# Redesigning a nanobody against ATP synthase subunit delta

The target was ATP synthase subunit delta from Winkia: MRASSAATREAGRKVLKDGVPSAWQQMQDVASDLFSVADLVKQNPGLARALTDPARSAEDKVALAKDVFSEKTHPLAQAILNELVSGRFSSENDLSHALEDIASDGQFYWAASEGKLEQVAQELFNVTQLLQKERELRNALSDSSESRASRRAQLVQTLFAHAVSPQALTLLQRASAYPREGSLLATLRRYAQRASQLRDRKLVTVEAPQELEPAQLERLHNILRNRYGRDVDLNVSIVPSLIGGLRIHTSSHITDGTVRNALARTRERLAG

The starting nanobody, numbered sequentially along its chain: EVQLVESGGGLVQAGGSLRLSCVASGIGASLNPAAWYRQPPGNERDWVATILPNETYYADSVKGRFTVSRDNAKNTLYLQMNSLEPEDTATYYCWDIKRNIWGQGTLVTVSS

Co-folded model of the target and the binder:
């Protein structure tokens, strides 16, 4: 997403964040309505063009957004849409992408309102791990055909509805139907990062040649918590071709000298 | 309850013209904004055109050949289709964007 579109998205995110205290008990409706708006914009290129046209005034675009959505949309979701269409987008697709990003934040705020944000984050973690190991399942859920988006979402429902919360289920369905950054796993990792940010935790991805034992995981967790000075969410990926122990990633790249030193010491400790 | 009824479909030779109508009825019916979609046999539904209060937008495949218009007094949306090609063969649907309501569709067949 280009800088102007990202700035507009962040303005919309601020509207959501500022509105959460007043809408706390209605966050399910807010989150659901944001996805509904995103879907309608995705499904109608003419509407998407009209709402993102730089030749139209912000006032005209807001009036159109209100006319189309206000009777059926929670006031906070409408306010977010109004803010987005007032801003600048580099392409018409960036409006629906921004709506999708903010709607996913809404799922996390809804989860928080039910005391379930950590549960939802853990569920997304677990499913991401499963899909890393299960190539055929991942491929079935990752077909990028727009014509099969609803079929992929239904497959997610069938596979996971009994295993995860409604918030996690919705996010899995969105990631499968409308993947960002070209892949299902990339989309899910982006959700995991966002959930950690909202929980004030550091997301750390660990690549290992084989599954770690519970005691090894606990030691690794303690090492990384001490390293970063805060609680850590671990995402462990199995990379059988990996030589020489573990590879550790954060939201930054692994070429940091202190990260390399920690990696060497972590390998030594886990071998002991 | 708002209902949309399309009409005007039929069989036409390539190069010919048709005018489709979509009549909206019920309390609150407006077709402003509204859209036309089409579903070719065995294929996905494709966007054709959108009409707003003061603007219209068209899919590239129909631009210059199709014209969308609205008669507010009759609550009727029109699609004038000129220079029809066999690839235009589809069931055509109107859509009340504001209410997310679809009509039943009208079949257009363009023979070569």
């Amino acid at each position: 997403m280009r800088a102007s579109s990202a700035a507009t998205r962040e303005a919309g995110r601020k509207v959501l964040k500022d509105g959460v205290p007043s809408a706390w008990q209605q966050m399910q409706d807010v989150a659901s309505d944001l996805f509904s708006v995103a879907d309608l914009v995705k499904q109608n290129p003419g509407l998407a063009r009209a709402l993102t046209d730089p030749a139209r005034s912000a006032e005209d675009k807001v009036a159109l957004a209100k006319d189309v959505f206000s009777e059926k949309t929670h006031p906070l979701a409408q306010a977010i849409l109004n803010e987005l269409v007032s801003g600048r987008f580099s392409s018409e697709n960036d409006l629906s992408h921004a709506l999708e990003d903010i709607a996913s934040d809404g799922q996390f705020y809804w989860a928080a309102s039910e005391g379930k944000l950590e549960q939802v984050a853990q569920e997304l973690f677990n499913v991401t791990q499963l899909l890393q190991k299960e190539r055929e399942l991942r491929n079935a859920l990752s077909d990028s055909s727009e014509s099969r988006a609803s079929r992929r979402a239904q497959l997610v429902q069938t596979l996971f509805a009994h295993a995860v919360s409604p918030q996690a289920l919705t996010l899995l369905q969105r990631a499968s139907a409308y993947p960002r950054e070209g892949s299902l796993l990339a989309t899910l990792r982006r959700y995991a990062q966002r959930a950690s940010q909202l929980r004030d935790r550091k997301l750390v991805t660990v690549e290992a040649p084989q599954e770690l034992e519970p005691a090894q995981l606990e030691r690794l967790h303690n090492i990384l918590r001490n390293r970063y000075g805060r609680d850590v969410d671990l995402n462990v990926s199995i990379v059988p071709s990996l030589i020489g122990g573990l590879r550790i990633h954060t939201s930054s790249h692994i070429t940091d000298g202190t990260v390399r030193n920690a990696l060497a010491r972590t390998r030594e400790r886990l071998a002991g | 309850e708002v209902q949309l009824v399309e009409s005007g479909g039929g069989l036409v030779q390539a190069g010919g013209s048709l005018r489709l109508s979509c009549v909206a009825s019920g309390i609150g019916a407006s077709l402003n904004p509204a859209a036309w979609y089409r579903q070719p046999p065995g294929n996905e539904r494709d966007w054709v055109a959108t009409i707003l209060p003061n603007e219209t937008y068209y899919a590239d495949s129909v631009k210059g050949r199709f014209t969308v218009s609205r008669d507010n007094a009759k609550n009727t949306l029109y699609l004038q289709m000129n220079s029809l090609e066999p690839e235009d063969t589809a069931t055509y649907y109107c859509w009340d964007i504001k209410r997310n309501i679809w009509g039943q569709g009208t079949l257009v067949t363009v023979s070569s």

Every structure and outcome here came from computer prediction, and none was measured at the bench.

Round 1. The first replacements were p.Thr50Leu + p.Leu52Gln, in the binder's CDR2 loop. Thr50 had hydrogen-bonded to target Asn44 and rested against Gly46, while Leu52 had contacted target Leu64. The variant's predicted binding fell far below that of the parent sequence, the best design so far. No reliable pose emerged. Losing both a hydrogen-bonding hydroxyl and a hydrophobic contact may have been too costly.

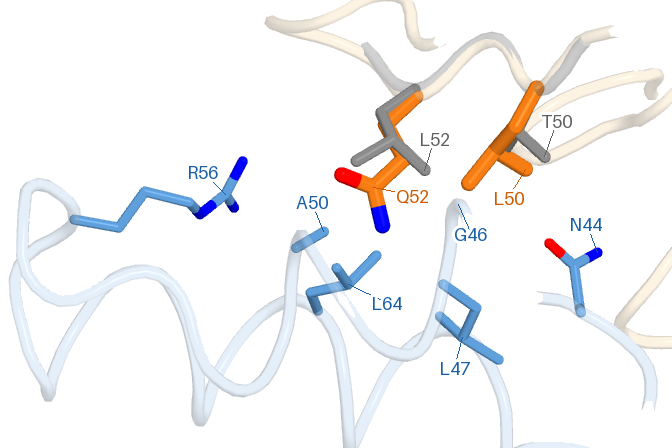
Binder p.Thr50Leu + p.Leu52Gln, overlaid on the parent pose near target Asn44, Gly46 and Leu64, with old side chains gray, new ones orange and target residues blue. Throughout, dashed lines are the polar contacts of just the one model drawn; only those that persist from model to model count as bonds in the text.

Round 2. Next came p.Thr56Pro + p.Lys98Ala. Binder Thr56 had no steady contact, but Lys98, in CDR3, had formed salt bridges with target Asp67 and Glu71, leaned on Val68 and made a backbone hydrogen bond to Lys72. With both in place, the binder was predicted to do much worse, and its placement was uncertain. Alanine cannot pair with acidic residues, though proline could also have distorted CDR2.

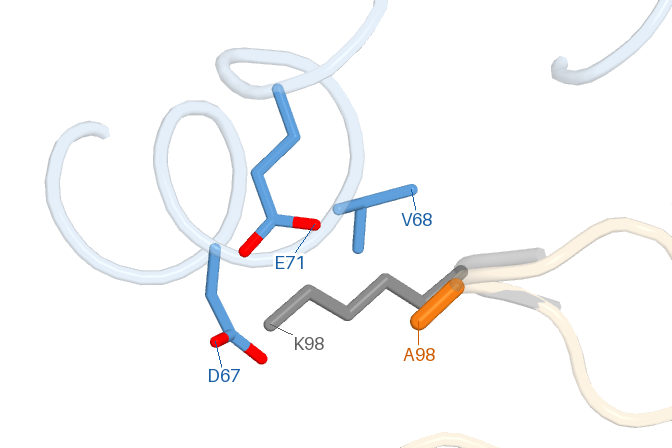
Binder p.Lys98Ala, overlaid on the parent pose near target Asp67, Val68 and Glu71.

Round 3. In p.Thr50Leu + p.Tyr57Phe, the binder's hydrogen-bond partner for target Asn44 changed along with Tyr57, which had lain against target Gly46, Arg49 and Ala50. The modelled variant bound far less favorably than the parent sequence and had no dependable pose. Phenylalanine kept the ring, making Leu50, shared with round 1, the likelier suspect.

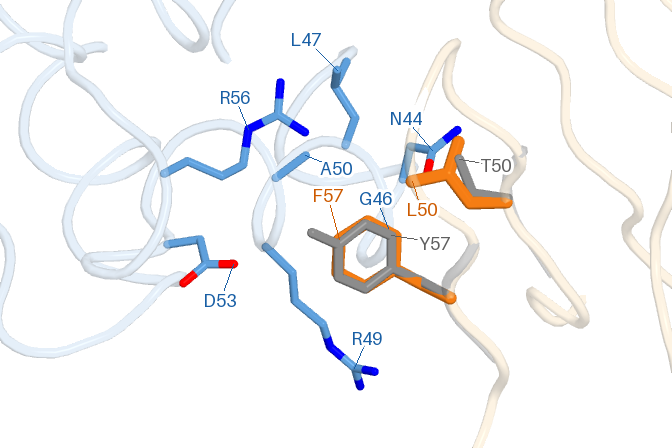
Binder p.Thr50Leu + p.Tyr57Phe, overlaid on the parent pose near target Asn44, Gly46, Arg49 and Ala50.

Round 4. The pair p.Thr50Ser + p.Leu52Arg revisited the CDR2 residues facing target Asn44, Gly46 and Leu64. It sharply weakened predicted binding, leaving no trustworthy pose. Serine retained a hydroxyl, so that group alone was apparently not enough to save this pair. Threonine's methyl may have mattered, or charged arginine may have been a poor neighbor for Leu64.

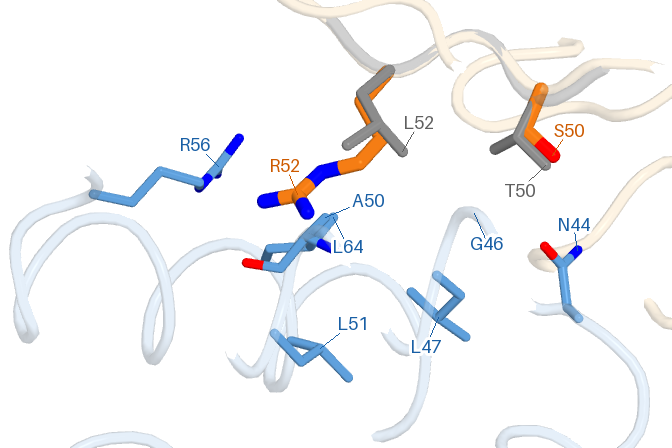
Binder p.Thr50Ser + p.Leu52Arg, overlaid on the parent pose near target Asn44, Gly46 and Leu64.

Round 5. The replacements p.Tyr57Leu + p.Ile97Leu altered the binder ring covering target Gly46, Arg49 and Ala50, plus a CDR3 residue that had only grazed target Leu40, Asn44, Leu47, Val68 and Lys72. Adding them was expected to make binding much weaker. The complex could not be modelled with confidence. A flat ring probably covered the helix around tiny Gly46 better than branched leucine could, although Leu97 may have contributed.

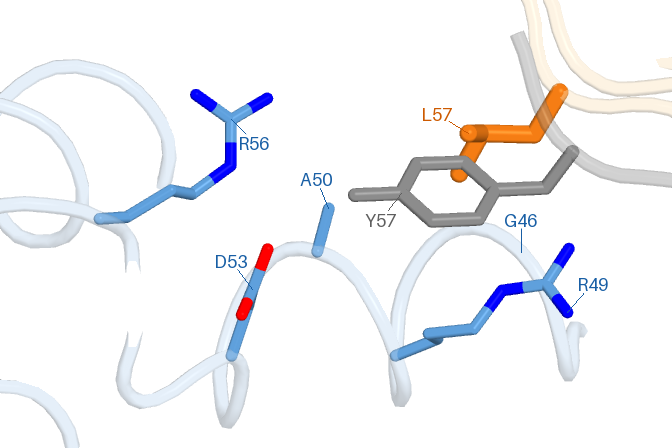
Binder p.Tyr57Leu near target Gly46, Arg49 and Ala50.

Round 6. A single replacement, p.Ile97Pro, tested the CDR3 position sitting loosely over target Leu40, Asn44, Leu47 and Val68. The variant's computed binding underperformed the parent sequence, without a convincing pose. Proline has a shorter reach and restricts the backbone, so it may have left that patch uncovered or shifted the binder's neighboring Lys98.

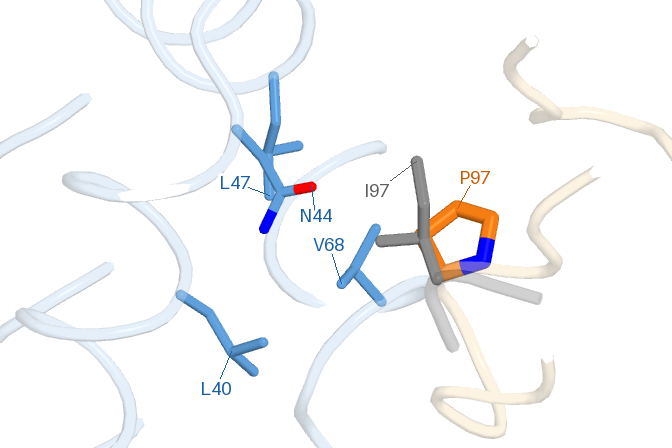
Binder p.Ile97Pro near target Leu40, Asn44, Leu47 and Val68.

Round 7. The combination p.Ala35Pro + p.Leu52Lys changed a CDR1 residue that had brushed target Asn44 and the leucine that met target Leu64. With these in place, the binder fell far behind in the predictions and found no clear pose. Lysine put a charge at a hydrophobic contact, and proline could have disrupted the binder's strand. Either might have explained the result.

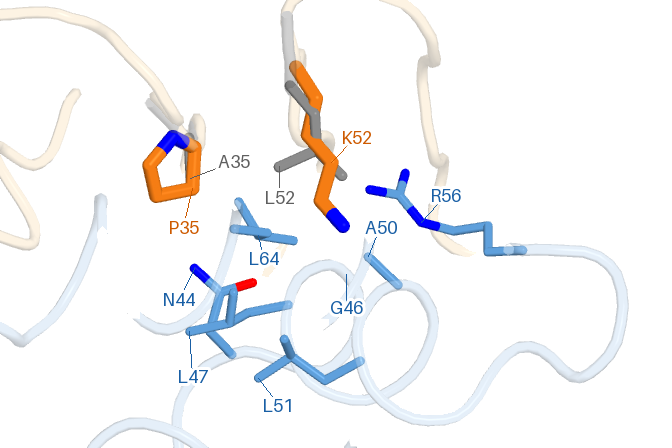
Binder p.Ala35Pro + p.Leu52Lys, overlaid on the parent pose near target Asn44 and Leu64.

Round 8. Both positions in p.Ala35Thr + p.Thr50Arg had faced target Asn44, the alanine lightly and the threonine through a hydrogen bond. In the modelled complex, the variant bound much less favorably than the parent sequence. Its pose was unreliable, but two larger side chains could plausibly have crowded the space around Asn44 and Gly46.

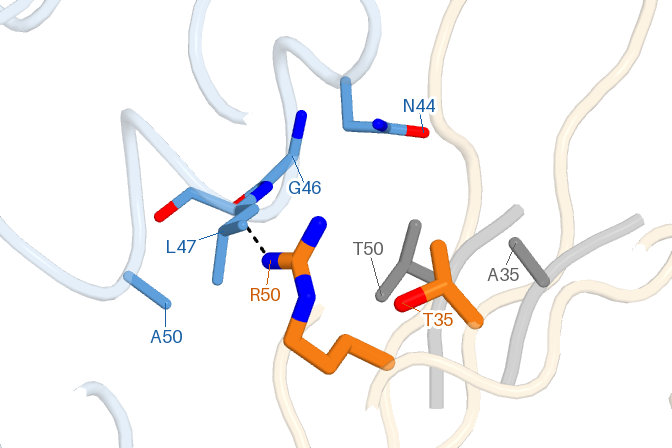
Binder p.Ala35Thr + p.Thr50Arg near target Asn44, Gly46 and Leu47.

Round 9. In p.Glu55Asp + p.Ile97Phe, the binder's acidic partner for target Arg56 was shortened, and the loosely fitting isoleucine became aromatic. The pair greatly strengthened predicted binding and gave the new parent sequence. Asp55 kept the salt bridge, while Phe97 settled against target Leu40, Asn44, Leu47 and Val68. Binder Lys98 gained a hydrogen bond to the target Asp67 backbone but lost its Glu71 salt bridge, and binder Pro33 eased away from Val68. The ring probably filled a mostly hydrophobic space that isoleucine had left open, though it was not tested alone.

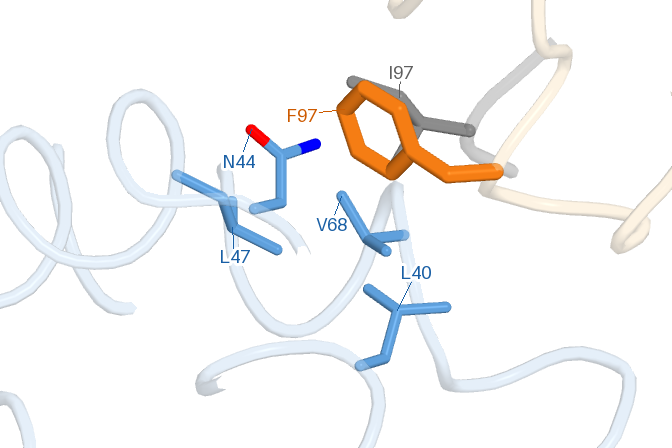
Binder p.Ile97Phe near target Leu40, Asn44, Leu47 and Val68.

Round 10. Next was p.Leu52Asp + p.Lys98Ile. Binder Leu52 had touched target Leu64, and Lys98 had held Asp67 by charge and a hydrogen bond while also contacting Val68 and Lys72. Adding the pair was predicted to make binding far weaker, and no credible pose was found. The chemistry looked mismatched at both sites, with an acid beside a leucine and a hydrocarbon beside an acid.

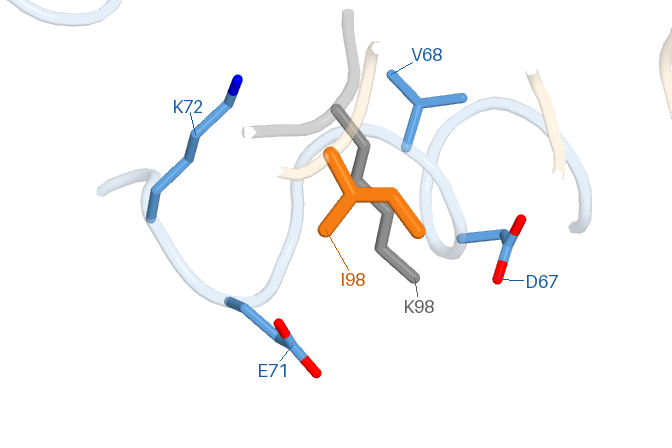
Binder p.Leu52Asp + p.Lys98Ile, overlaid on the parent pose, showing position 98 near target Asp67, Val68, Glu71 and Lys72.

Round 11. The CDR1 replacements p.Asn32Thr + p.Pro33Gln changed two residues at the fringe of target Asp67, with the proline also skimming Val68. The variant's predicted binding outperformed the parent sequence, and both were carried forward. Thr32 made no lasting contact, but Gln33 hydrogen-bonded to Asp67, a plausible source of the gain. Elsewhere, binder Glu44 picked up a salt bridge with target Arg148, and Phe97 lost touch with target Leu40.

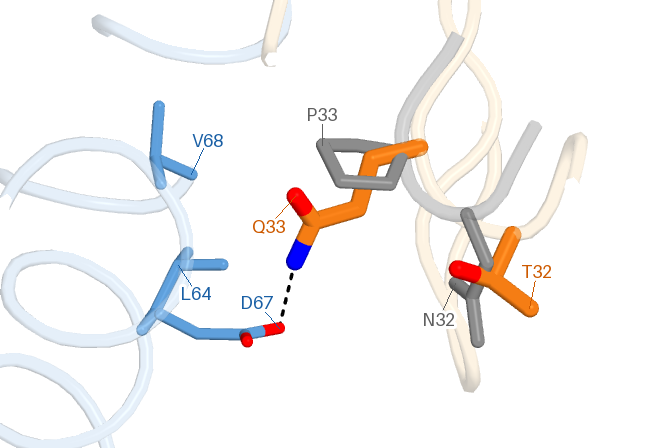
Binder p.Asn32Thr + p.Pro33Gln near target Leu64, Asp67 and Val68.

Round 12. The pair p.Phe97Ile + p.Lys98Arg replaced the binder ring lying on target Asn44, Leu47 and Val68 and the lysine holding Asp67. With both in place, the binder was computed to fare far worse than the parent sequence. Ile97 met only Leu40 and Val68. Arg98 touched Asp67 and formed a salt bridge with Glu71, but lost lysine's polar bonds to Asp67, and binder Trp95 left target Gln43. The smaller residue at 97 and the bulkier charged group at 98 may both have loosened the fit.

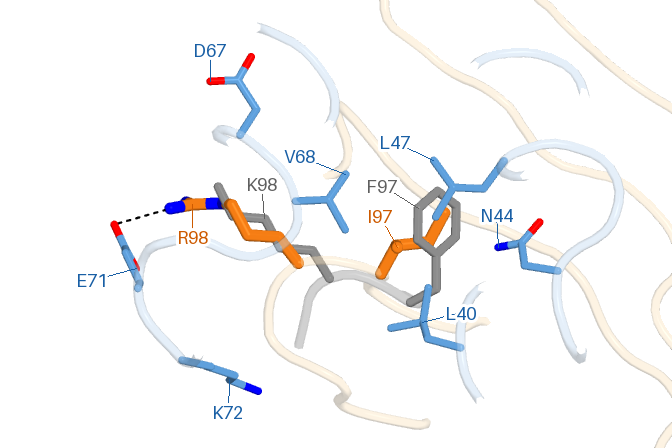
Binder p.Phe97Ile + p.Lys98Arg near target Leu40, Leu47, Asp67, Val68 and Glu71.

Round 13. Then came p.Gln33Arg + p.Tyr57Phe. Binder Gln33 had hydrogen-bonded to target Asp67, and Tyr57 had by now added a hydrogen bond with target Arg56 to its usual packing. The modelled variant bound less favorably than the parent sequence. Arg33 formed a salt bridge with Asp67, while Phe57 kept the packing but lacked the hydroxyl for Arg56. That loss may have counted, or Arg33 may have competed with binder Lys98 for the same acid.

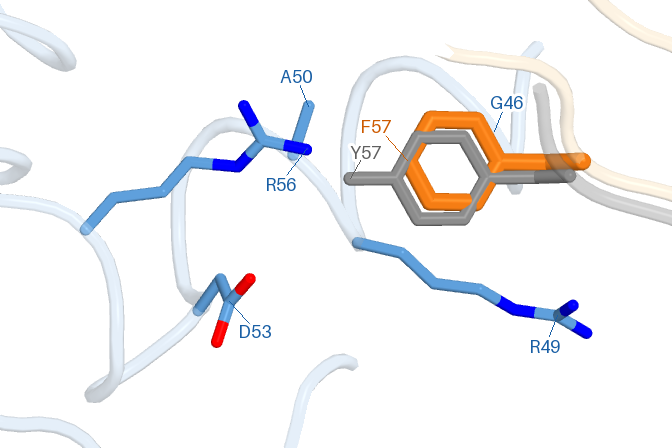
Binder p.Tyr57Phe near target Gly46, Arg49, Ala50 and Arg56.

Round 14. On its own, p.Lys98Tyr replaced the binder residue that engaged both the side chain and backbone of target Asp67. It greatly weakened predicted binding. Tyr98 kept the Val68 and Lys72 contacts and hydrogen-bonded to Glu71, but let go of Asp67. Binder Gln33 reached Val68, and Phe97 traded target Leu47 for Leu40 and a backbone bond to Lys72. These additions did not compensate, suggesting that lysine's slim, positively charged side chain suited this acidic site particularly well.

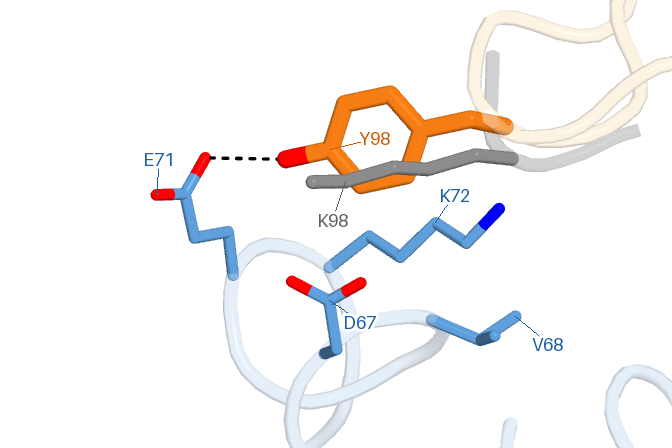
Binder p.Lys98Tyr near target Asp67, Val68, Glu71 and Lys72.

Round 15. The replacement p.Gln33Phe exchanged the CDR1 residue hydrogen-bonded to target Asp67 for an aromatic one. Adding it was expected to make binding tighter, and it entered the parent sequence. Phe33 spread across target Leu64, Asp67 and Val68, and binder Phe97 regained Leu40. Lys98 lost its salt bridge with Asp67, so covering the helix's hydrophobic face seemed to be worth more than the polar contacts given up.

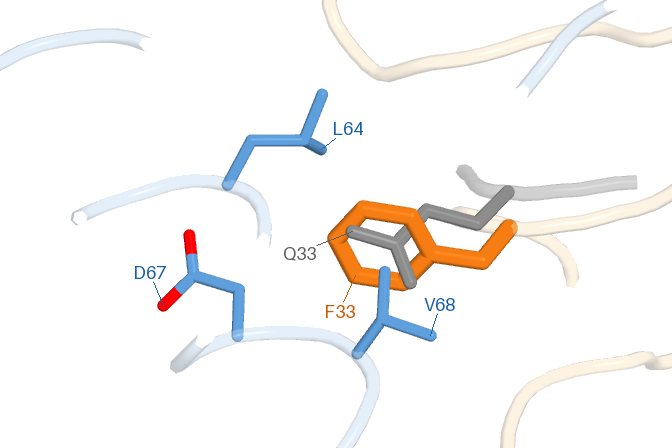
Binder p.Gln33Phe near target Leu64, Asp67 and Val68.

Round 16. In p.Asp55Glu + p.Trp95Asn, the binder's partner for target Arg56 returned to glutamate, and CDR3 gave up a tryptophan that had rested on target Leu40, Gln43 and Asn44. The variant's predicted binding surpassed the parent sequence, and both replacements were kept. Glu55 maintained the salt bridge, Asn95 had no steady contact, and binder Tyr37 now packed against Gln43. However, Tyr57 lost its bond to Arg56, Phe97 left Asn44, and binder Lys63 came near the like-charged target Arg49. The contacts did not readily explain the improvement.

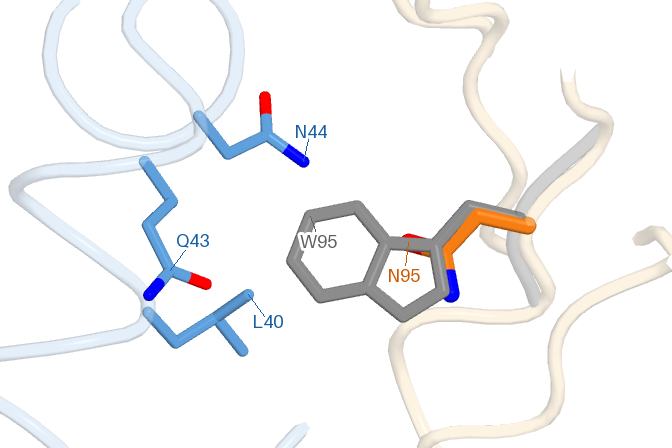
Binder p.Trp95Asn near target Leu40, Gln43 and Asn44.

The best design overall carried p.Asn32Thr + p.Pro33Phe + p.Trp95Asn + p.Ile97Phe. It was predicted to bind far better than the starting nanobody, with a confidently modelled interface.

Its sequence was: EVQLVESGGGLVQAGGSLRLSCVASGIGASLTFAAWYRQPPGNERDWVATILPNETYYADSVKGRFTVSRDNAKNTLYLQMNSLEPEDTATYYCNDFKRNIWGQGTLVTVSS

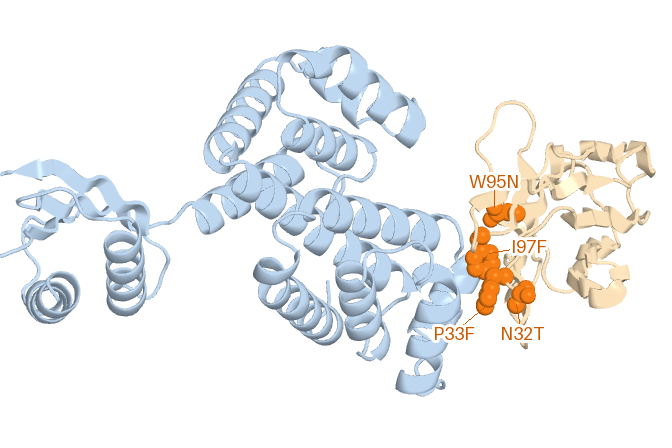
The final complex, with the target pale blue, the binder pale orange and side chains that differ from the start shown as orange spheres.

For this target, the predictions favored aromatic rings at binder positions 33 and 97, covering the hydrophobic surface of target Leu40, Leu47, Leu64 and Val68. They also favored lysine at 98, beside target Asp67 and Glu71, and an acid at 55 to pair with target Arg56. Thr50 suited target Asn44 and Gly46, while Tyr57 covered Gly46, Arg49 and Ala50. Binder Tyr37, Glu44, Trp47, Tyr58 and Arg99 made further contacts but were never varied, and a bulky residue at 95 appeared dispensable.

The predictions argued against proline at 97 and against giving up Lys98, Thr50 or Tyr57. Polar or charged residues in place of Leu52 also fared poorly, although that leucine was not among the final design's main contacts. Only p.Ile97Pro, p.Lys98Tyr and p.Gln33Phe were tested singly, so the other preferences rested on paired replacements and were less certain.